ParE toxin, target: MAFEVITHPEVLEELDEAMTYLQGRSLWSAERLLGEYDSHIAKITASPSGYHFVYREYRRINLKRFSYHVIYRVRDTSIYVIALAHDKRHPDYWKHHIQDEEQG
Nanobody, starting binder: QVQLQESGGGLVQPGGSLTLSCAASGYTFKDYIMGWFRQAPGKENEGVAAIYPRLGFTTYADSVKGRFTISRDNAKDTVYLRMNSLKPEDTAIYYCASSRWYGLSVSEYDYWGQGTQVTVSS

Here is the predicted structure of the unmutated complex.
């Protein structure tokens, strides 16, 4: 059964922020980041349990050409994408995303 | 509280086009992910398209990609589904829905409209 991808809204804001930052340096780099993000979501879908835990049920996959990583978890047949984080960002910043899953 | 009302359904010939509208009420419309879902006779409810409130992000089911376009007008609190190249397989009740999560998963959508019938037949 194919895994559904369910994305936290802050991930889209983070993706836009990362692309906007890179666009100020190179439009080509912003487009490449989006492509790598999409490719890594596909990798997660192909192997949901294939990447290491970083906190409880949450796993991490690193982008290859950019200093960003995706935080996600698997529940049943769904993949919950929780964060797109710069590697130098505080390691716990994204945890407020999961504290809001029940409307605060 | 969000309230959703679909319109624009009807009977259309194969190859034809139709645009569905969904009027929303509620002061937080601009912060919600909006989606279109459909349920054909004897089938489960399935995601068709979803749109993030900002930034131009959209996603589509593979079966409709290239034929359907989701859009939103936050000034009018309205989301649209433009359907082109319609096929008999697109016959279904179409629902507008809203969520705090981005994607096409039925279970993640909190508020639902009443539905509008689209019938694609000769």
């Amino acid at each position: 059964m194919a895994f559904e991808v369910i994305t936290h809204p802050e991930v889209l804001e983070e993706l836009d922020e990362a692309m906007t930052y890179l666009q100020g340096r190179s439009l080509w780099s912003a487009e490449r980041l989006l492509g790598e993000y999409d490719s890594h979501i596909a990798k997660i879908t192909a192997s949901p349990s294939g990447y290491h835990f970083v906190y409880r049920e949450y796993r991490r996959i690193n982008l290859k050409r950019f200093s960003y990583h995706v935080i996600y978890r698997v529940r049943d047949t769904s993949i919950y994408v929780i964060a797109l984080a710069h590697d130098k960002r505080h390691p716990d910043y994204w945890k407020h995303h999961i504290q809001d899953e029940e409307q605060g | 509280q969000v309230q959703l009302q679909e319109s624009g359904g009807g009977l259309v010939q194969p190859g034809g086009s139709l645009t569905l509208s969904c009027a929303a009420s509620g002061y937080t419309f601009k912060d919600y992910i909006m989606g279109w879902f459909r349920q054909a006779p004897g089938k489960e409810n399935e995601g068709v398209a979803a749109i993030y409130p900002r930034l131009g992000f959209t996603t589509y089911a593979d079966s409709v990609k290239g034929r359907f376009t989701i859009s939103r007008d936050n000034a009018k609190d309205t989301v649209y589904l433009r359907m082109n190249s319609l096929k008999p397989e697109d016959t279904a009740i179409y629902y507008c829905a809203s969520s705090r999560w981005y994607g096409l998963s039925v279970s993640e959508y909190d508020y639902w409209g009443q539905g509008t019938q689209v019938t694609v037949s000769s």

The target is the ParE toxin of a parDE toxin-antitoxin system from Verrucomicrobiales; the sequence may be only one domain of it. The binder is a nanobody, and residues in both chains are counted straight along the sequences shown, not by an antibody scheme. Structures and outcomes alike are computed: each comparison reflects how a structure prediction model judges the interface, and nothing here has been measured.

The site has two parts. One is a target helix with P9, L12, E13, L15 and D16 on its exposed face. The other is a strand region with E4, I6, T7, Y80 and I82, next to H8 in a loop. In the starting model, the binder's CDR2 (Y52, R54, L55, F57) covers the helix, while its CDR3 (W101, Y102, S105, E108) lies mostly along the strands. The starting binder is the first reference; a substitution joins the reference only when it is predicted to improve it.

### R100→S

Binder residue R100, in CDR3, only grazes the target's P9. If we swap in the R100→S variant, does the binder hold onto the target any differently?

Yes, it is predicted to lose much of its hold, and the reference stays. The model no longer places the binder with confidence, so there are no new contacts to read. Losing one light touch does not explain so large a drop.

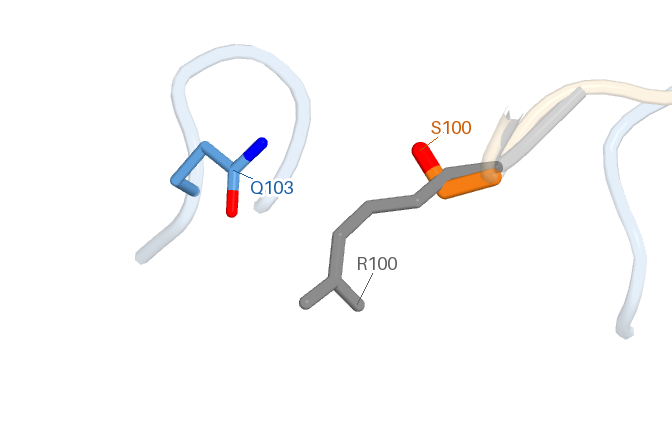
R100→S laid onto the earlier design's pose, with the old side chain in gray, the new one in orange and target residue Q103 in blue. The close-ups each come from a single predicted structure, whose polar contacts are dashed; the discussion ignores those that don't recur across predictions.

### G103→S + E108→V

Both positions are in CDR3. G103 lightly touches the target's V5; E108 lies against I6 and hydrogen-bonds to Y80. Does G103→S + E108→V make this binder stickier to the target?

Yes, stickier, by prediction, and both substitutions enter the reference. S103 now hydrogen-bonds to the backbone of V5 and rests on I6. V108 gives up the bond to Y80 but keeps I6, where a nonpolar side chain probably fits better than a charged one. The pair does not show how the gain is shared.

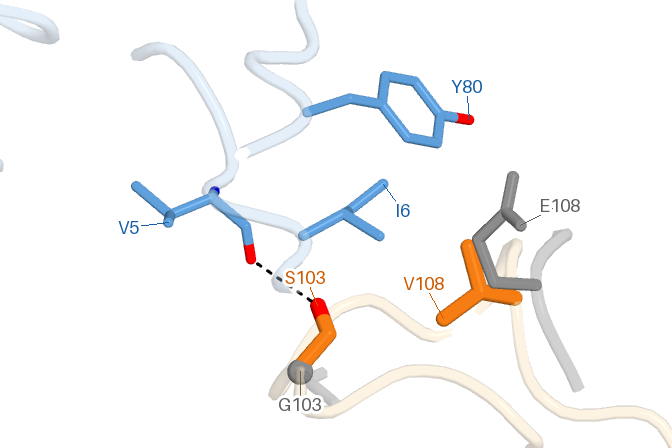
G103→S and E108→V beside target residues V5, I6 and Y80.

### Y102→F

Y102, in CDR3, pairs backbone to backbone with the target's T7, and its side chain covers T7 and L12. Should I expect Y102→F to boost binding?

No, expect a decline; the reference is unchanged. F102 keeps every listed contact. Only the hydroxyl is gone, so it probably matters in some way the contacts do not reveal.

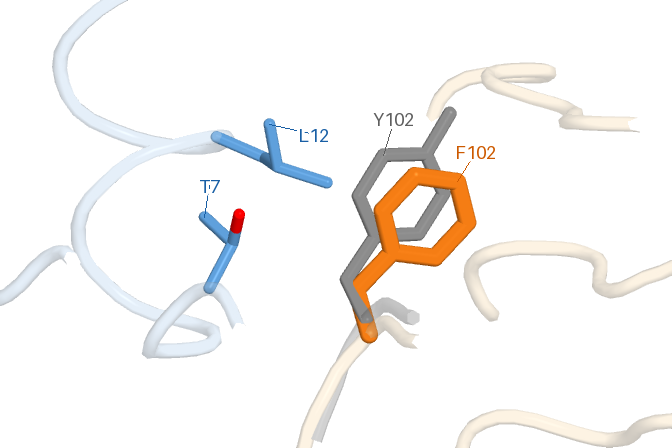
Y102→F beside target residues T7 and L12.

### L55→Y + W101→M

L55, in CDR2, sits against the target's E13 and D16. W101, in CDR3, spreads over I6, T7, H8, Y80 and I82. Is L55→Y + W101→M deleterious to binding of the target?

Yes, strongly deleterious in the model's estimate, and the reference stands. The binder has no reliable placement, so neither new side chain can be assigned contacts. Methionine lacks tryptophan's broad aromatic surface, a plausible part of the loss, but the two substitutions are not separated.

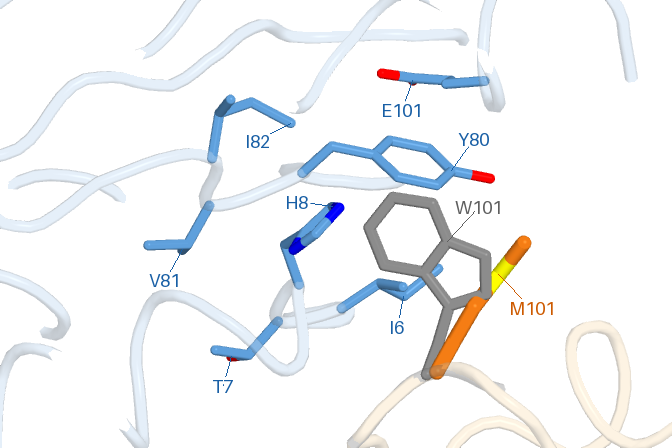
W101→M laid onto the earlier design's pose, near target residues I6, T7, H8, Y80, V81, I82 and E101.

### L55→N + F57→Y

Both residues belong to CDR2 and face the helix: L55 meets E13 and D16, and F57 meets L12 and L15. If we swap in the L55→N + F57→Y variant, does the binder hold onto the target any differently?

Yes, it is expected to lose some hold, so the reference remains. N55 makes no lasting contact, and Y57 keeps L15 but not L12. Both new side chains are more polar, which probably suits the leucines less well, though the share of each is unknown.

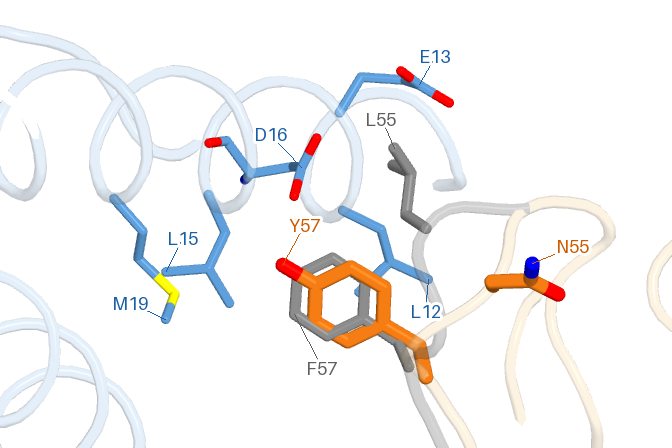
L55→N and F57→Y beside target residues L12, E13, L15, D16 and M19.

### K30→S + Y52→F

K30, in CDR1, has no lasting contact with the target. Y52, in CDR2, covers P9, L12 and E13, and hydrogen-bonds to E13 and to the backbone of P9. Does K30→S + Y52→F make this binder stickier to the target?

Yes, the prediction is a stickier binder, and both substitutions are carried forward. F52 loses both hydrogen bonds but still covers P9, L12 and E13, while S30 touches nothing steadily. A purely nonpolar ring may suit P9 and L12 better, but the benefit cannot be credited to F52 alone.

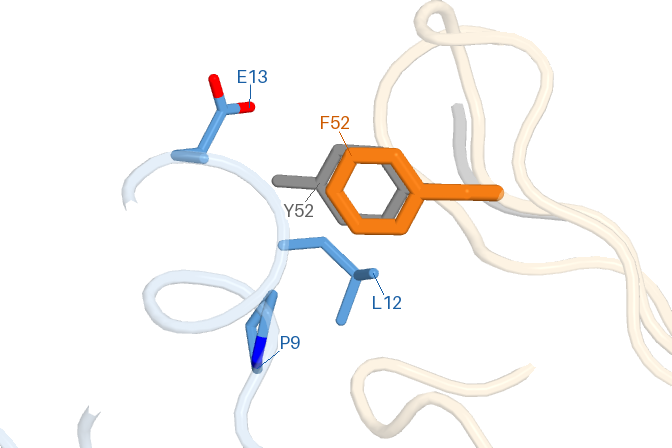
Y52→F beside target residues P9, L12 and E13.

### S103→G

S103 hydrogen-bonds to the backbone of the target's V5 and rests on I6. Should I expect S103→G, which restores the starting residue, to boost binding?

No, expect no real change; the reference keeps S103. G103 retains only a slight touch on V5. The serine's contacts therefore seem to add little here, which hints that E108→V supplied much of the earlier paired gain.

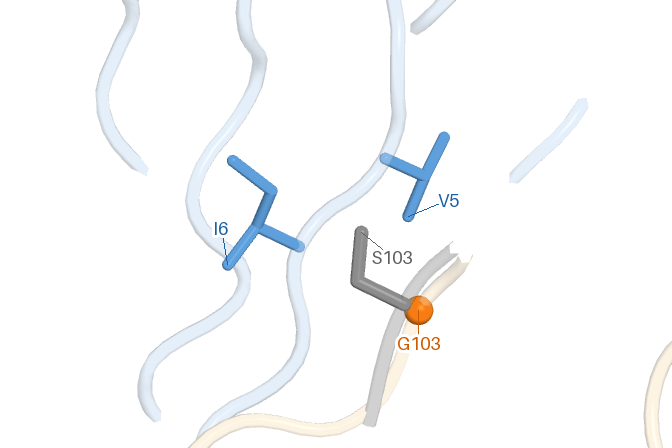
S103→G beside target residues V5 and I6.

### P53→V

P53 lies in CDR2, between two residues that face the helix, but has no steady contact of its own. Is P53→V deleterious to binding of the target?

No, it is predicted to be advantageous, and V53 joins the reference. V53 does not touch the target steadily either, so direct contacts do not explain the gain.

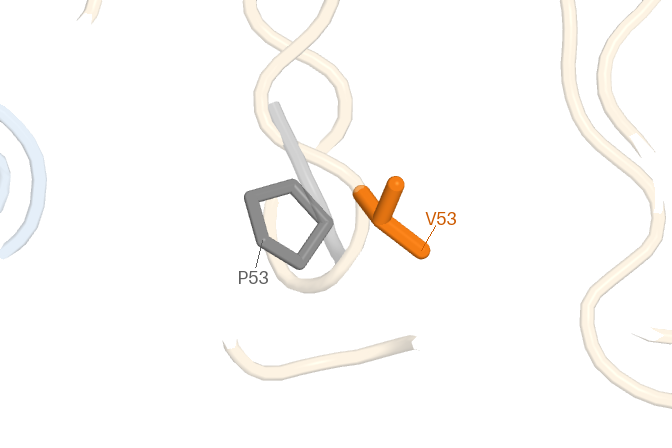
P53→V, with no target residue close enough to be drawn.

### L55→D + Y102→N

In the updated reference, L55 reaches L12, E13 and D16 on the helix. Y102 keeps its backbone pairing with T7 and covers T7 and L12. If we swap in the L55→D + Y102→N variant, does the binder hold onto the target any differently?

Yes, its hold is predicted to weaken greatly, and the reference stays. D55 only brushes L12 and E13, while N102 keeps the contacts of Y102. Elsewhere, F57 loses D16 and S103 loses its bond to V5. An aspartate facing acidic E13 and D16 probably meets repulsion, but the pair leaves its share open.

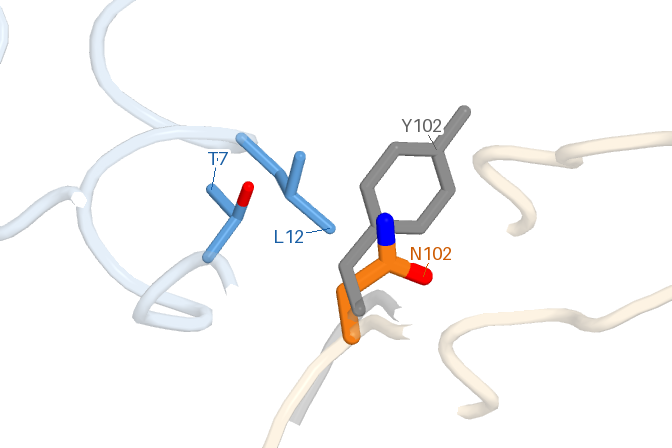
Y102→N beside target residues T7 and L12.

### I33→L + F52→I

I33, in CDR1, just reaches P9. F52, in CDR2, lies over P9 and L12. Does I33→L + F52→I make this binder stickier to the target?

No, far less sticky by prediction; the reference is kept. The complex is not placed confidently, so the new contacts are unknown. Isoleucine is nonpolar but has no aromatic ring, which may be what P9 and L12 miss. I33→L could also contribute.

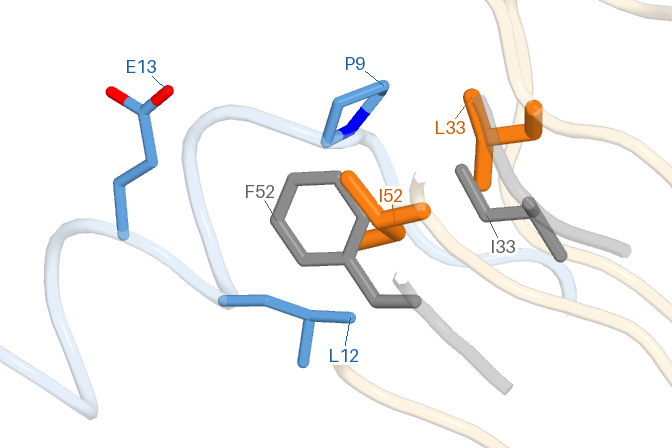
I33→L and F52→I near target residues P9, L12 and E13.

### F52→G + L104→R

F52 again covers P9 and L12, while L104, in CDR3, makes slight contact with V5. Should I expect F52→G + L104→R to boost binding?

No, expect a steep decline, with the reference unchanged. No dependable pose emerges. Glycine has no side chain to cover the helix, a likely contributor, but the effect of the new arginine cannot be separated.

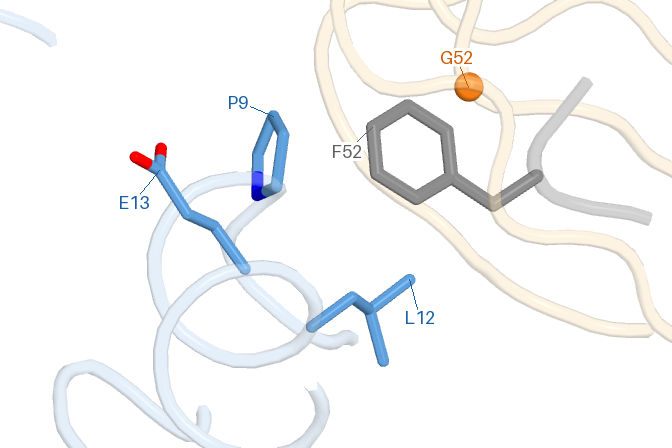
F52→G near target residues P9, L12 and E13.

### R100→S on the current reference

R100 still does no more than graze P9. Now that the surrounding binder has changed, is R100→S deleterious to binding of the target?

No, it is predicted to be neutral, and the reference keeps R100. S100 has the same light touch on P9. The substitution was very costly in the starting binder, so its effect depends on the rest of the design; the contacts do not say why.

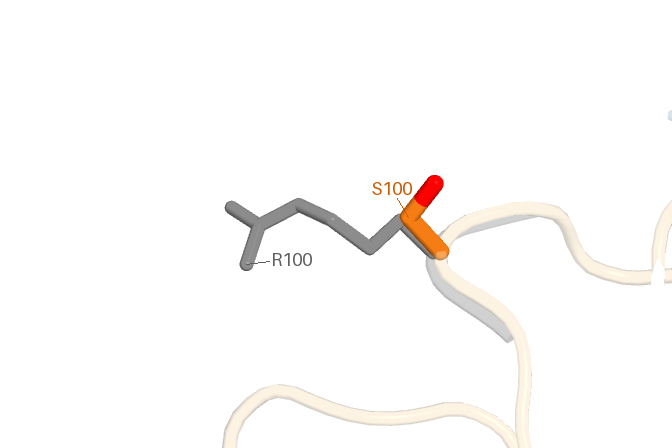
R100→S in the later design, with no target residue close enough to be drawn.

### L55→W + Y102→H

L55 covers L12, E13 and D16; Y102 pairs with T7 through the backbone and lies over T7 and L12. If we swap in the L55→W + Y102→H variant, does the binder hold onto the target any differently?

Yes, the model expects a large loss of hold, and the reference stands. It gives no trustworthy position for either new side chain. Tryptophan is much bulkier than leucine and may not fit the same space, but histidine may be equally to blame.

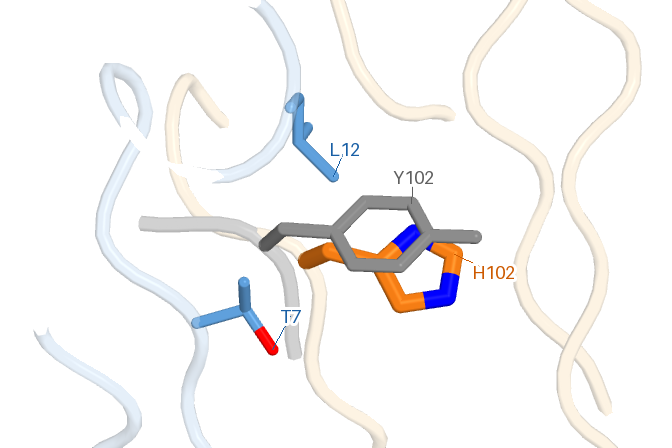
Y102→H near target residues T7 and L12.

### Y102→I

Here Y102 changes alone, starting from the same backbone pairing with T7 and the same cover over T7 and L12. Does Y102→I make this binder stickier to the target?

No, the prediction is a much less sticky binder, so the reference remains. I102 keeps all those contacts and even adds P9. Bulk and greasiness are evidently not enough; the missing aromatic ring is a likely reason.

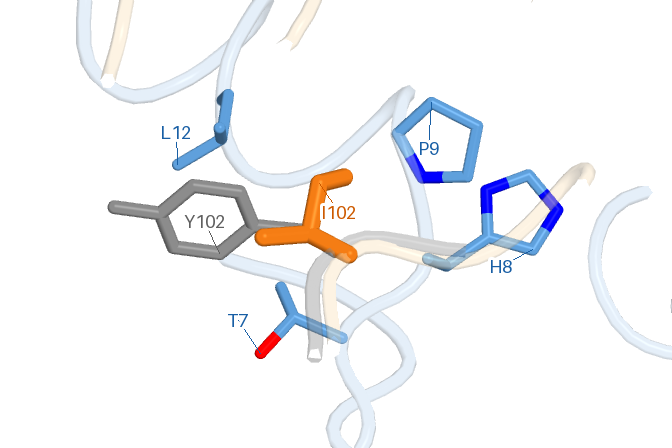
Y102→I beside target residues T7, H8, P9 and L12.

### R54→S + L55→F

R54, in CDR2, forms a salt bridge with the target's E13, and its neighbor L55 covers L12, E13 and D16. Should I expect R54→S + L55→F to boost binding?

No, expect a decline, and no change to the reference. S54 has no steady contact, and F55 keeps E13 and D16 but loses L12. Serine carries no charge to pair with E13, which probably costs something, though F55 may too.

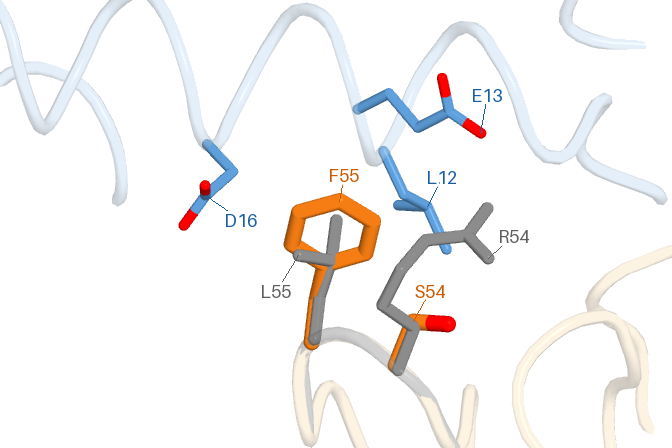
R54→S and L55→F beside target residues L12, E13 and D16.

### F57→R + Y102→N

F57 now covers L12, L15, D16 and M19, and Y102 has its usual contacts with T7 and L12. Is F57→R + Y102→N deleterious to binding of the target?

Yes, severely so by prediction; the reference holds. R57 keeps L12 and L15 but loses D16 and M19, while N102 keeps the listed contacts of Y102. A charged side chain probably suits this greasy patch poorly, but the pair cannot show how much that matters.

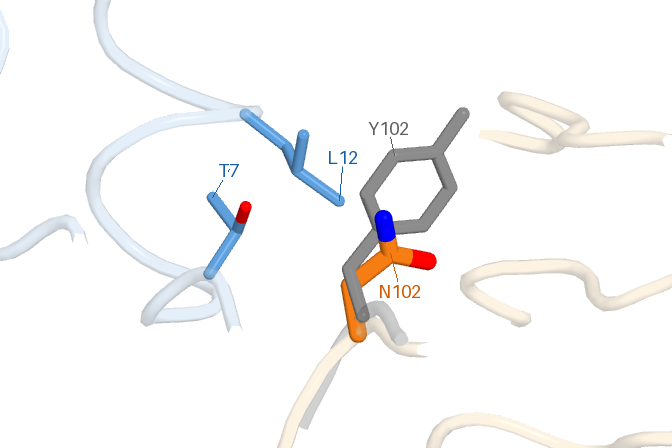
Y102→N, from the design that also carries F57→R, beside target residues T7 and L12.

### F52→L + Y102→G

F52 lies on P9 and L12, and Y102 on T7 and L12. If we swap in the F52→L + Y102→G variant, does the binder hold onto the target any differently?

Yes, it is predicted to hold far less well, and the reference stays. The pose is too uncertain to give new contacts. Both aromatic rings are gone, which probably strips cover from L12, but the two losses are not told apart.

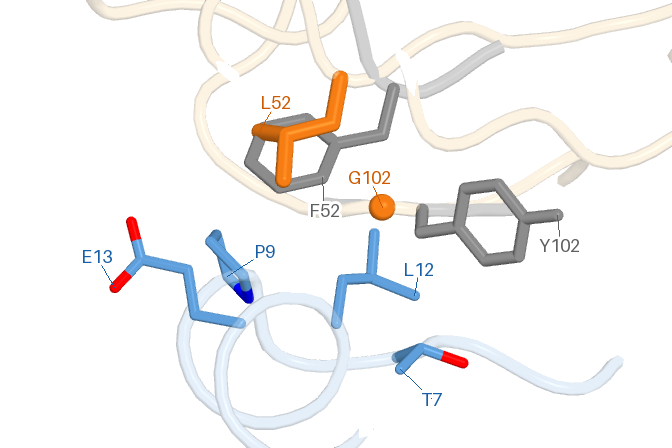
F52→L and Y102→G near target residues T7, P9, L12 and E13.

### L55→W + W101→S

L55 covers L12, E13 and D16. W101 reaches I6, T7, H8, Y80, I82 and now E101. Does L55→W + W101→S make this binder stickier to the target?

No, much less sticky, the model predicts, and the reference is retained. The binder cannot be placed with confidence. Serine is too small and polar to replace tryptophan's wide surface, a probable cause, though W55 may also do harm.

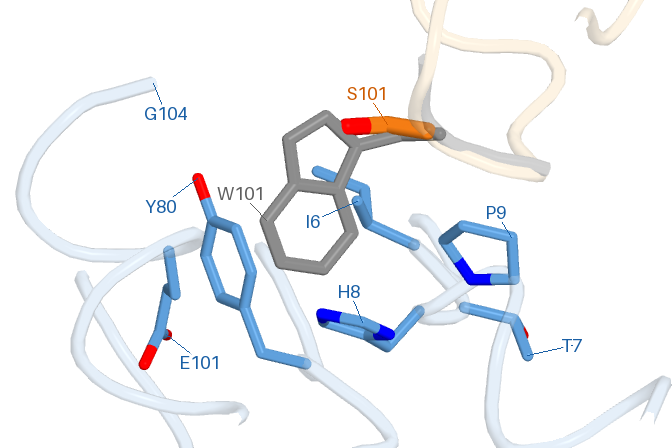
W101→S laid onto the earlier design's pose, near target residues I6, T7, H8, P9, Y80, E101 and G104.

### Y102→N

This time asparagine replaces Y102 with nothing else changed. Y102 pairs with T7 through the backbone and covers T7 and L12. Should I expect Y102→N to boost binding?

No, expect a large decline; the reference is unchanged. N102 keeps the same listed contacts, so these alone do not account for the loss. The small polar side chain lacks the aromatic ring, a likely reason. This substitution alone is enough for a large predicted loss, so the earlier pairs containing it say little about L55→D or F57→R.

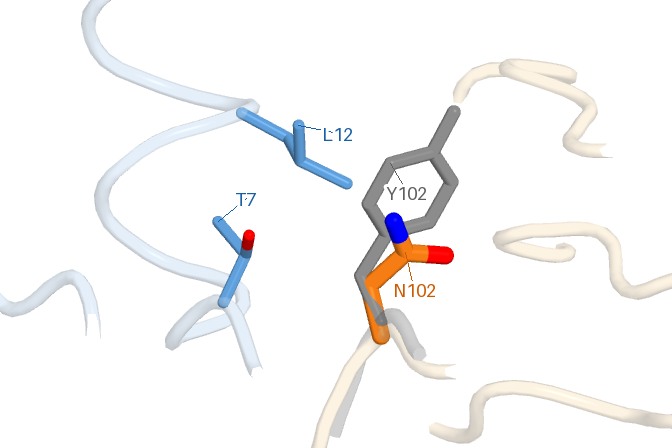
Y102→N as a single substitution, beside target residues T7 and L12.

### What this target wants from a binder

The overall best is the reference reached with P53→V. It carries K30→S, Y52→F, P53→V, G103→S and E108→V, and is predicted to bind far better than the starting binder.

Final binder: QVQLQESGGGLVQPGGSLTLSCAASGYTFSDYIMGWFRQAPGKENEGVAAIFVRLGFTTYADSVKGRFTISRDNAKDTVYLRMNSLKPEDTAIYYCASSRWYSLSVSVYDYWGQGTQVTVSS

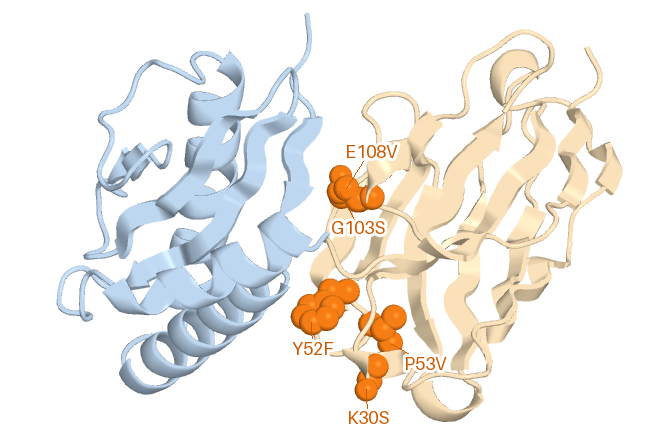
The whole final complex, with the target in pale blue, the binder in pale orange and the side chains that differ from the start as orange spheres.

Position 102 gives the clearest lesson. The predictions favor tyrosine: phenylalanine is worse, and isoleucine and asparagine are far worse, each tested alone and each with the backbone pairing to T7 intact. Keeping contacts on paper is therefore not enough.

On the helix, the predictions favor a nonpolar aromatic at 52, over P9 and L12, and phenylalanine at 57, over L12, L15, D16 and M19. At 55, leucine outlasts every replacement tried. An arginine at 54 can pair with E13. All of these rest on combined substitutions, so they are leads, not isolated effects.

Along the strands, a broad aromatic at 101 looks valuable, since both designs without it fare far worse, though each also changed L55. A small nonpolar residue at 108 appears to suit I6. Serine at 103 is optional, and S105, which hydrogen-bonds to E4, was never varied.

What to avoid, on these predictions, is trading the aromatics for small or polar side chains, or placing negative charge near E13 and D16. Positions 53 and 100 add a caution: a residue with little or no contact can still matter, and its effect can change with the rest of the binder.